User: How can a small helical binder hold on to a site made largely of loops and the ends of helices, where greasy side chains sit beside polar backbone? The target is a bacterial protein-glutamate methylesterase, and the binder has 65 residues.

Target: MEKQNIVVLGISTGGPKTLREFFNGFPLLDASIVLVQHMMKCANKSLCTTLNSVTKMEIKIACHGETMQPGVVYFAPSEVHLELRNNKIIQLVNGPKVCYVRPAVDVTMKSVRKTNEDNITGVIMTGMGKDGAEGISHIKSIGGVTYAQDENSSVIWGMPKAAIYTGNVDFVLTPIGIRNKLISQLGRLSD

Starting binder: MRSDEEVEDLIYELAPLGTSLEHIVWIFRQARKARGDRRRRRRLLREARTNLAEFRRRFRRFLAQ

In silico complex, binder last:
């Protein structure tokens, strides 16, 4: 079977601006991206629509039970957690807050499993708190590649700092640097 | 608010409110820029106002606890 490229991206305070820059002109990447942005539920659709308008990738609110496809960004809906079953099937799960938030980046990242086929990437960008630090350590432990946003480009260098201080981040870059690395590492789908 | 854990919960509850308000403000700015396109401006203002009304409800709950 063909390998699957999976990216889990966690982001919080400063995220909407950072994501608009990150996705502006973003090509049709050969990967499925799960986007965990800490945000009120009512704003999920609005931000998702805004981001979808500036990229070749499809950006949609994740639905329970759907199978992920390359070229698609799955926006994790607020007020539930998002887990991946068999690294491909979205499971929306009720549960308590983790790191004081729901969805938590840690929940999504920890749900990803090591396989011989899948290429796993974890990304932590601007945000307050430490959500994603345990998740990044998990992604690294299963052979994934890990990224964190650098201090100078972060609106709030909390979540990236916490991730970096675990010792499990492979690359510390700007959002555009991370984007360029993903394109070079994972490739584009054919138009 | 009796425990340190409860205080931390309240502090970090503000993060989703802040990110949402950031986006709402950005939508209002786009509506201002769309001054010459009445349909786009009206759509953007409806979107911003809907989100702002929900922000007000959520913020009121936060203040009341």
């Amino acid at each position: 079977m063909e390998k699957q490229n999976i990216v889990v991206l966690g982001i919080s305070t400063g995220g909407p601006k950072t994501l608009r820059e990150f996705f502006n002109g973003f090509p049709l990447l050969d990967a499925s991206i799960v986007l965990v942005q800490h945000m009120m539920k009512c704003a999920n659709k609005s931000l998702c629509t805004t981001l979808n308008s500036v990229t070749k990738m499809e950006i949609k609110i994740a639905c329970h039970g759907e199978t992920m496809q390359p070229g698609v960004v799955y926006f994790a809906p607020s007020e539930v957690h998002l887990e991946l079953r068999n690294n491909k099937i979205i499971q929306l799960v009720n549960g308590p807050k983790v790191c004081y938030v729901r969805p938590a980046v840690d929940v999504t990242m920890k749900s990803v499993r090591k396989t011989n086929e899948d290429n796993i990437t974890g990304v932590i960008m601007t945000g307050m708190g430490k959500d994603g630090a345990e998740g990044i350590s998990h992604i690294k432990s299963i052979g994934g590649v890990t990224y964190a946003q650098d201090e100078n480009s972060s609106v709030i260098w909390g979540m990236p700092k916490a991730a970096i201080y675990t010792g499990n981040v492979d690359f510390v870059l700007t959002p555009i640097g991370i984007r360029n690395k993903l394109i070079s590492q994972l490739g584009r789908l054919s138009d | 608010m009796r425990s340190d854990e409860e205080v931390e919960d309240l502090i970090y509850e503000l993060a989703p409110l802040g990110t949402s308000l950031e986006h709402i403000v950005w939508i209002f700015r786009q509506a201002r820029k769309a001054r010459g396109d009445r349909r786009r401006r009206r759509r953007l203002l409806r979107e911003a106002r809907t989100n702002l009304a929900e922000f007000r409800r959520r913020f009121r709950r936060f203040l009341a606890q």

Reply: It has to cover nonpolar surface while giving buried polar groups a partner. Everything said here about binding, structures and rankings alike, comes from computed predictions rather than measurements. Each trial is compared with the parent, the best design so far. Mutations are always in the binder, whose first helix makes most of the starting contacts.

User: What happens with E5D and Y12F?

Reply: The variant ranks far lower, and no reliable pose emerges. Binder Y12 lies against target Y100, M128 and G129, while E5 has no lasting contact. Both mutations are chemically small, and the contacts do not explain so large a drop.

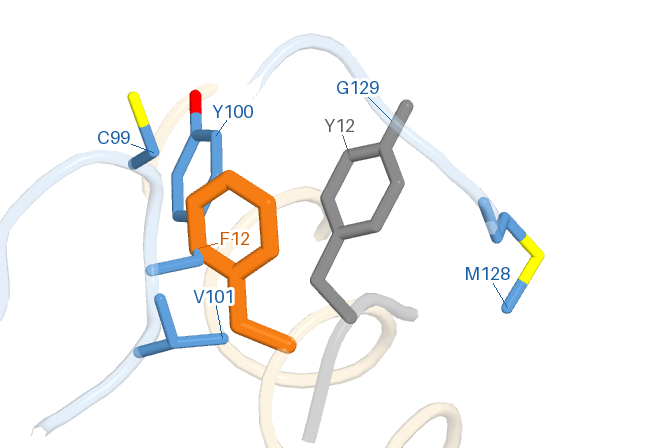
Y12F near target Y100, M128 and G129, with the old side chain gray, the new one orange and target residues blue. In every panel, a dashed line is a polar contact in that particular model; only those that persist from model to model count as bonds in the text.

User: And L17N with I27L?

Reply: This pair ranks far lower, with no dependable placement. Binder L17 rests on target M40, and I27 only grazes target S46. A polar amide may be a poor partner for methionine, though I27L could also contribute.

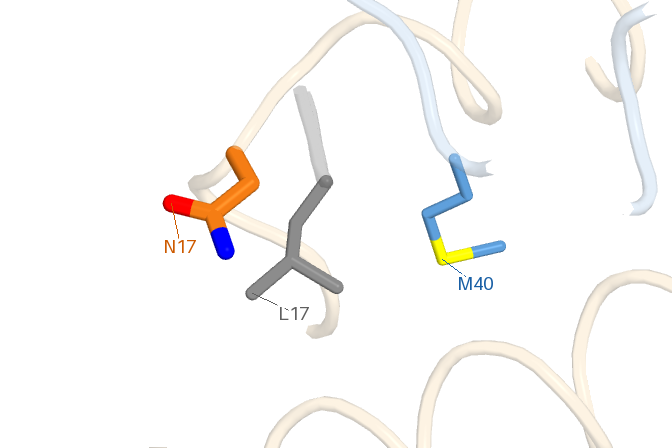
L17N beside target M40.

User: What about Y12F with P16I?

Reply: It ranks lower. The binder docks differently: F12 leaves the target's Y100 patch for the area around S46, L47 and T50. Binder position 16 keeps target M39 but trades H38 for S12, T13 and P16.

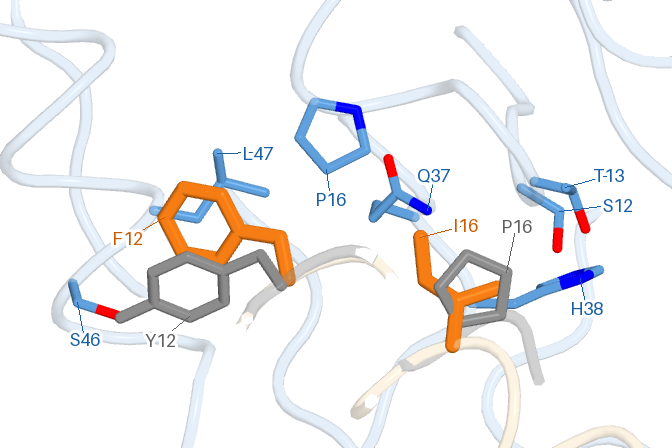
Y12F and P16I with target S12, T13, P16, S46 and L47.

User: How do Y12H and W26Y fare?

Reply: They rank higher, and both enter the parent. Binder H12 keeps target Y100 while giving up M128 and G129, and Y26 covers target R20 and T50 as tryptophan does. Smaller rings may fit more comfortably, but neither mutation can be credited alone.

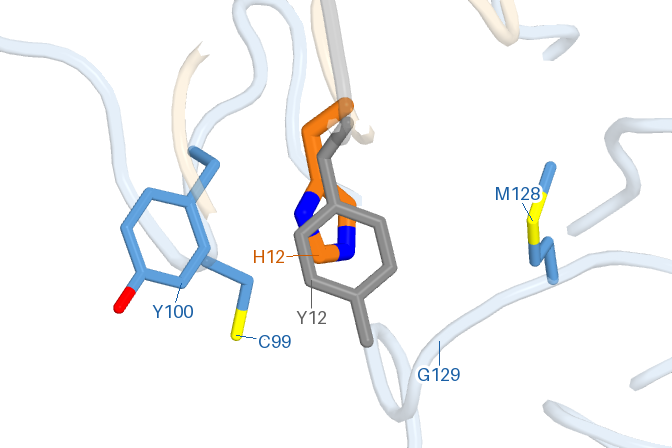
Y12H near target Y100, M128 and G129.

User: What of Y26W with N51D?

Reply: That ranks lower. Binder W26 touches the same residues as tyrosine. In the second helix, N51 meets target C42 and hydrogen-bonds to the A43 backbone, whereas D51 bonds to target S46. Binder H23 loses its bond to that serine, which suggests competition, and E22 loses contacts too.

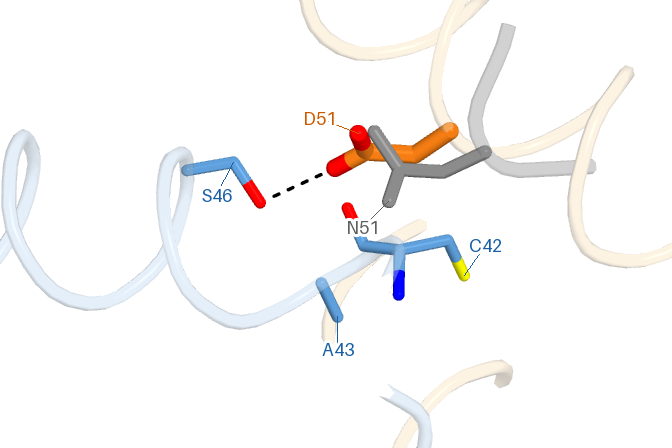
N51D among target C42, A43 and S46.

User: Suppose A15Q, H23Y and Y26E come together?

Reply: The design ranks far lower and finds no convincing pose. Binder H23 nestles among target P16, S46, L47 and T50, hydrogen-bonding to S46 and the L47 backbone. Tyrosine may be too long there, but the trial also removes the ring from target R20 and enlarges binder A15 near target M128.

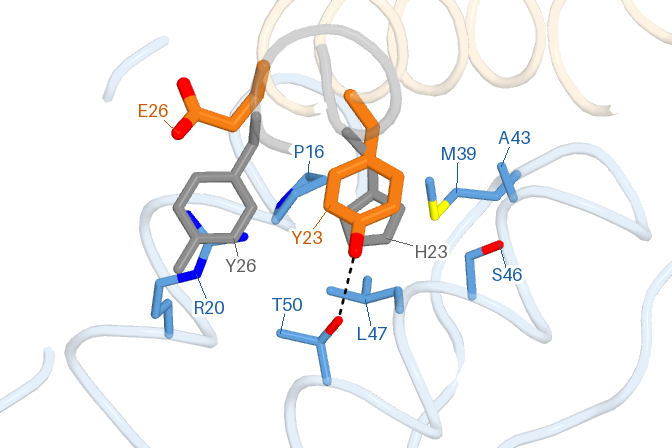
H23Y and Y26E with target P16, R20, S46, L47 and T50.

User: And E8R with H23R?

Reply: The ranking is about level, so the parent stays. The pose changes, however: binder R23 leaves the histidine's niche for target Y100, and the previously free position 8 bonds to target T50. A similar rank can hide a different interface.

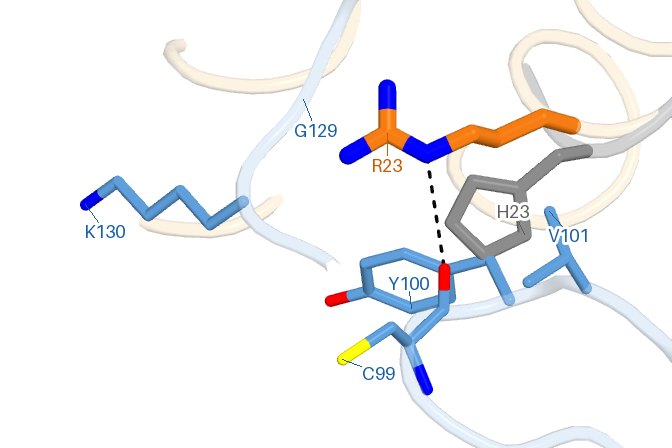
H23R near target C99, Y100 and V101.

User: What do D9N and F55H do?

Reply: They rank far lower. In an altered pose, binder position 9 moves from target Y100 to a hydrogen bond with R20. Binder position 55 leaves target M40 and only brushes M128. Losing a nonpolar ring beside the methionine plausibly contributes.

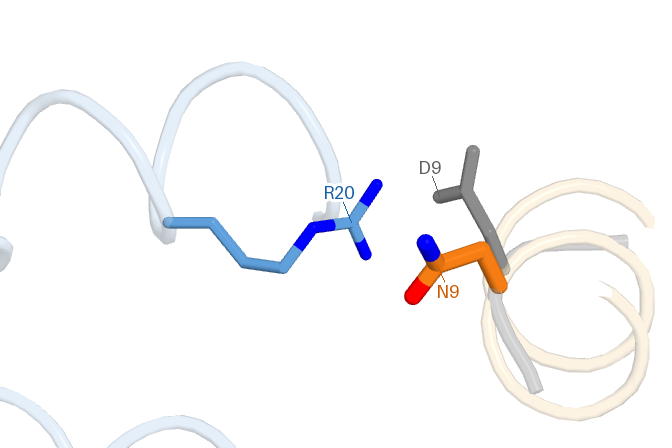
D9N beside target R20.

User: How about E5D and E47M?

Reply: They rank about the same and are not kept. Binder D5 gains a hydrogen bond to target Y100, while M47 swaps glutamate's bond to target S46 for packing on S46 and T49. Binder R29 also nears the like-charged target R20, so gains and losses may cancel.

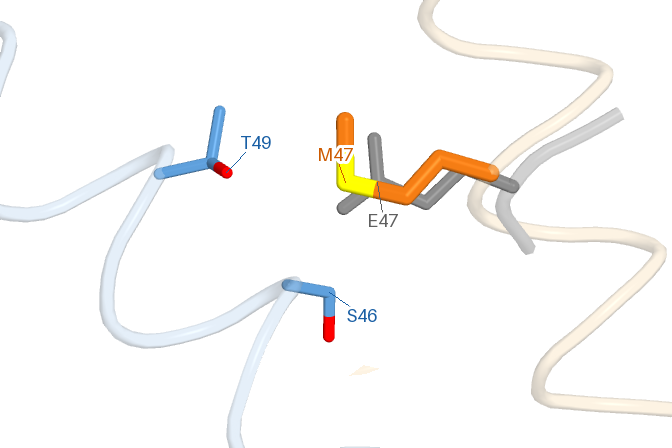
E47M beside target S46 and T49.

User: What comes of E8R with L10M?

Reply: This variant ranks higher and becomes the parent. Neither position touches the target consistently, before or after, and binder T19 merely shifts from target M39 to S12. The contacts leave the gain unexplained.

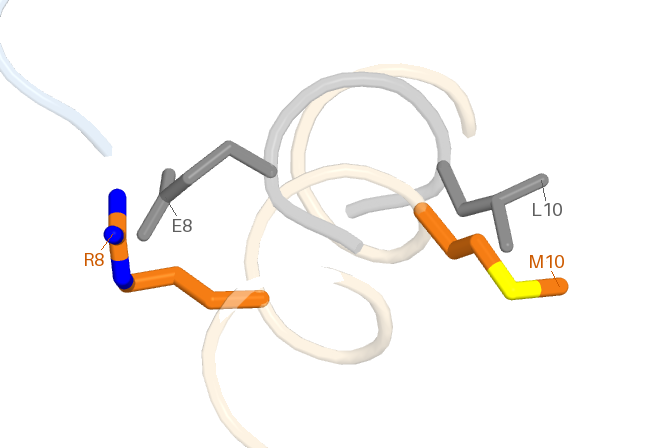
E8R and L10M, with no target residue close enough to be drawn.

User: And I27Y, E47N and F55E?

Reply: Together they rank far lower, without a trustworthy pose. Binder E47 has been bonding to target S46, and F55 covering target M40. A charge beside methionine and a bulky ring at 27, close to target S46 and T50, are both possible causes.

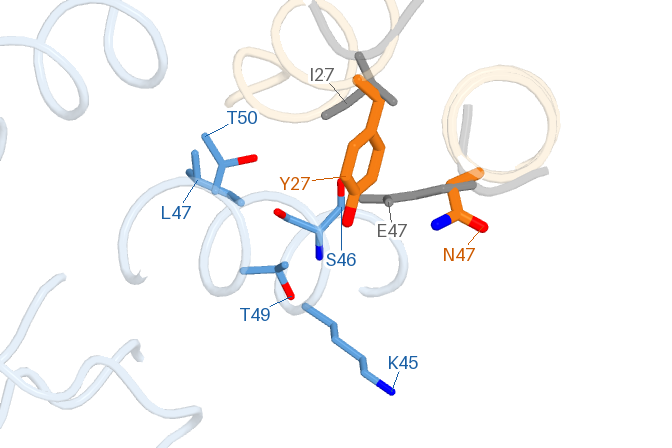
E47N and I27Y near target S46, T49 and T50.

User: What about I11G, E22L and E54R?

Reply: These rank far lower. Glycine at binder 11 gives up most of the packing on target M128 and may loosen the helix. Leucine at 22 loses target P16 and the bond to the G14 backbone, while R54 keeps target C42 but not M40. Binder T19 and H23 also lose bonds to target backbone, so the damage is widespread.

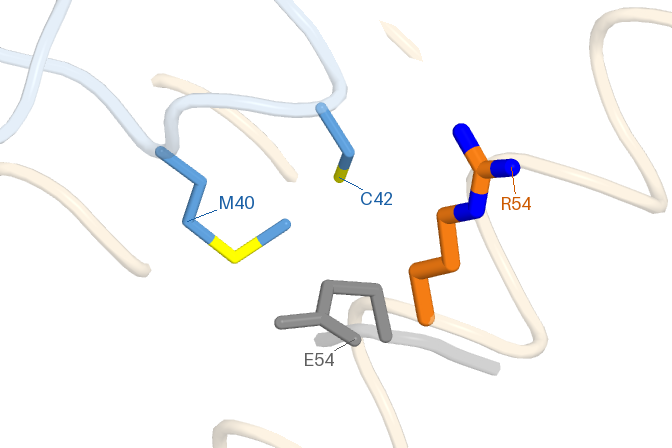
E54R beside target M40 and C42.

User: How does E22A with H23R turn out?

Reply: It ranks lower. Binder A22 makes no stable contact, and R23 again sits on target Y100 in a different pose. Both arginine variants rearrange, suggesting that the long cation cannot take over histidine's role.

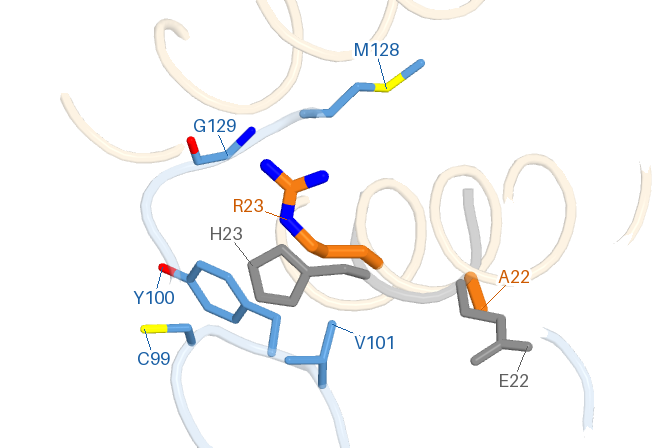
H23R and E22A with target Y100, V101 and M128.

User: And Y26Q with F55M?

Reply: The pair ranks lower. The binder resettles, with Q26 on target Y100 instead of R20 and T50, and M55 off target M40, just skimming M128. Flat rings may hold the parent's orientation better than flexible chains, although their roles are not separated here.

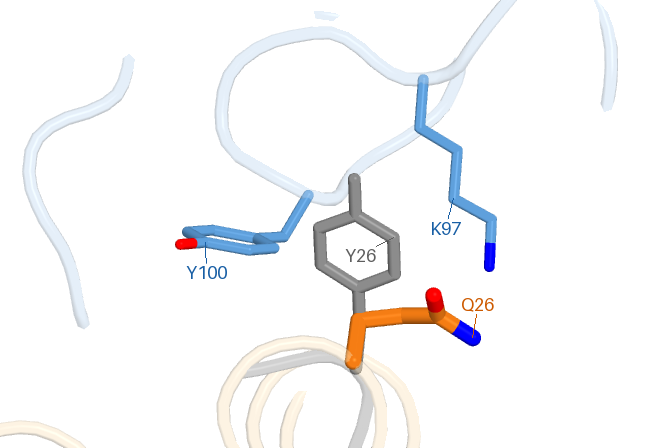
Y26Q near target K97 and Y100.

User: What happens with I27A and E54R?

Reply: They rank far lower. The pose shifts, binder A27 loses its light contact, and R54 ends up near the like-charged target K161, away from M40 and C42. Both trials containing E54R drop steeply, making it suspect, though it never appears alone.

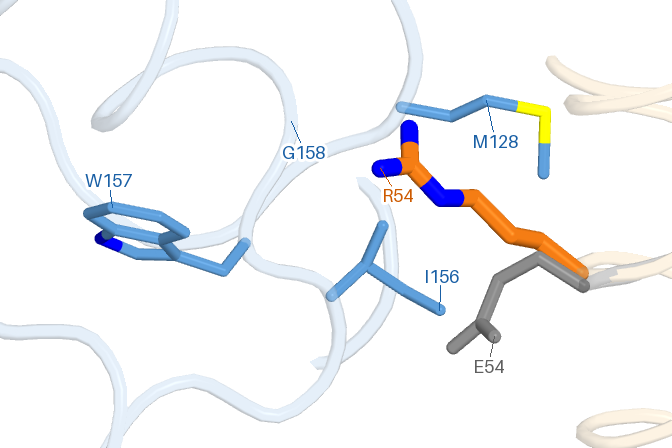
E54R near target M128, I156, W157 and G158.

User: What about S20D and R58E?

Reply: The design ranks higher, and both are carried forward. Binder S20 bonds to the target M40 backbone; D20 reaches the backbone of C42 and A43 as well. A carboxylate suits a loop presenting amide NH groups, which likely explains the gain. Binder E58 moves from target M40 to C42 and replaces a salt bridge to target E79 with a like-charge approach, so it may simply be tolerated.

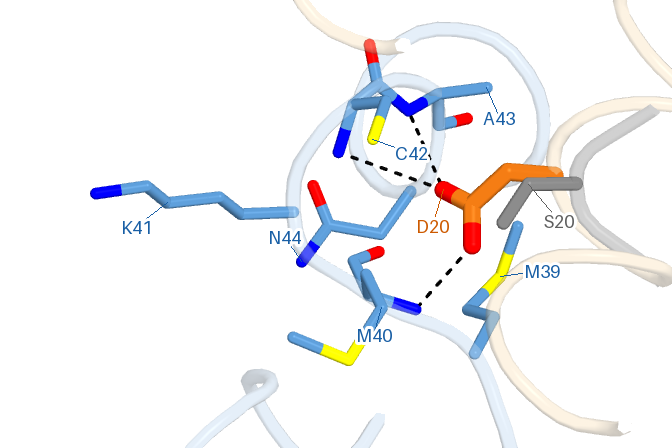
S20D against the target loop from M39 to N44.

User: And H12F, E13Q and P16I?

Reply: They rank higher and join the parent. Binder F12 spans target Y100, M128 and G129, and I16 adds target V101 to H38, M39 and M40. Binder Q13 leaves target Y100, which E5 and R8 now reach. Fuller nonpolar packing may outweigh the hydrogen bonds lost by binder D9, T19 and E22. The same F12 and I16 rank lower in the starting design, so their value appears to depend on the surrounding sequence.

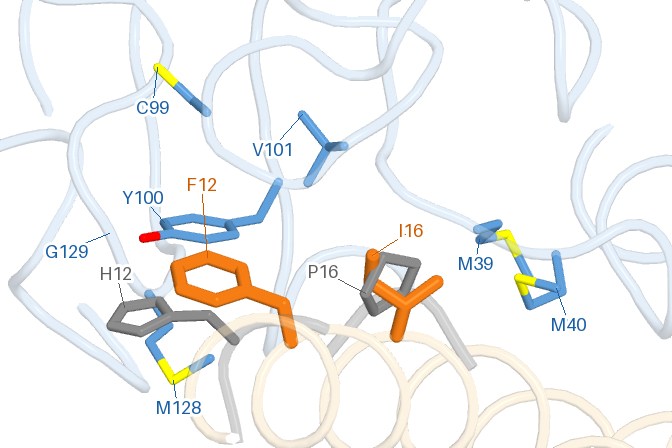
P16I and H12F with target M39, M40, Y100, V101 and M128.

User: Which design is best overall?

Reply: That one, which ranks far higher than the start and has a confidently predicted interface. It carries E8R, L10M, Y12F, E13Q, P16I, S20D, W26Y and R58E.

Final binder: MRSDEEVRDMIFQLAILGTDLEHIVYIFRQARKARGDRRRRRRLLREARTNLAEFRREFRRFLAQ

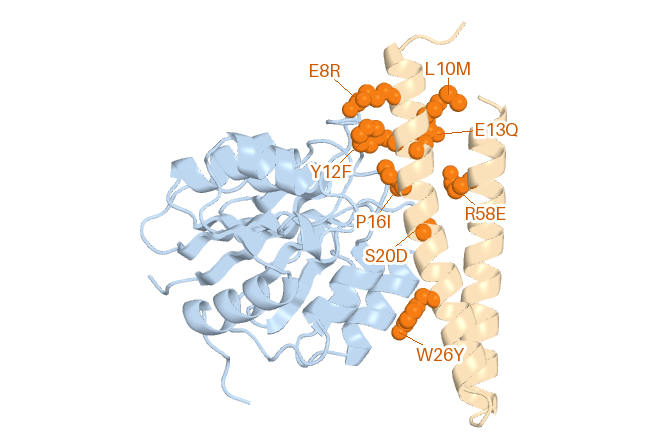
The final complex, with the target pale blue, the binder pale orange and side chains that differ from the start as orange spheres.

User: What does this target want from a binder?

Reply: The predictions favor a helix with nonpolar packing beside a polar anchor. An aromatic ring at binder 12 meets target Y100 and, with I11, covers M128. Binder I16 and L17 supply aliphatic surface around target M40, and D20 offers a carboxylate to that loop's backbone. Histidine at binder 23 packs and hydrogen-bonds around target S46, L47 and T50, flanked by E22 at target P16 and K17 and Y26 on target R20. From the second helix, N51, E54 and F55 support target C42.

The predictions disfavor replacing binder H23 or F55, trading the ring at 26 for a flexible polar chain, removing the carboxylate at 22, or placing arginine at 54. All these mutations come in combinations, so each warning is an inference.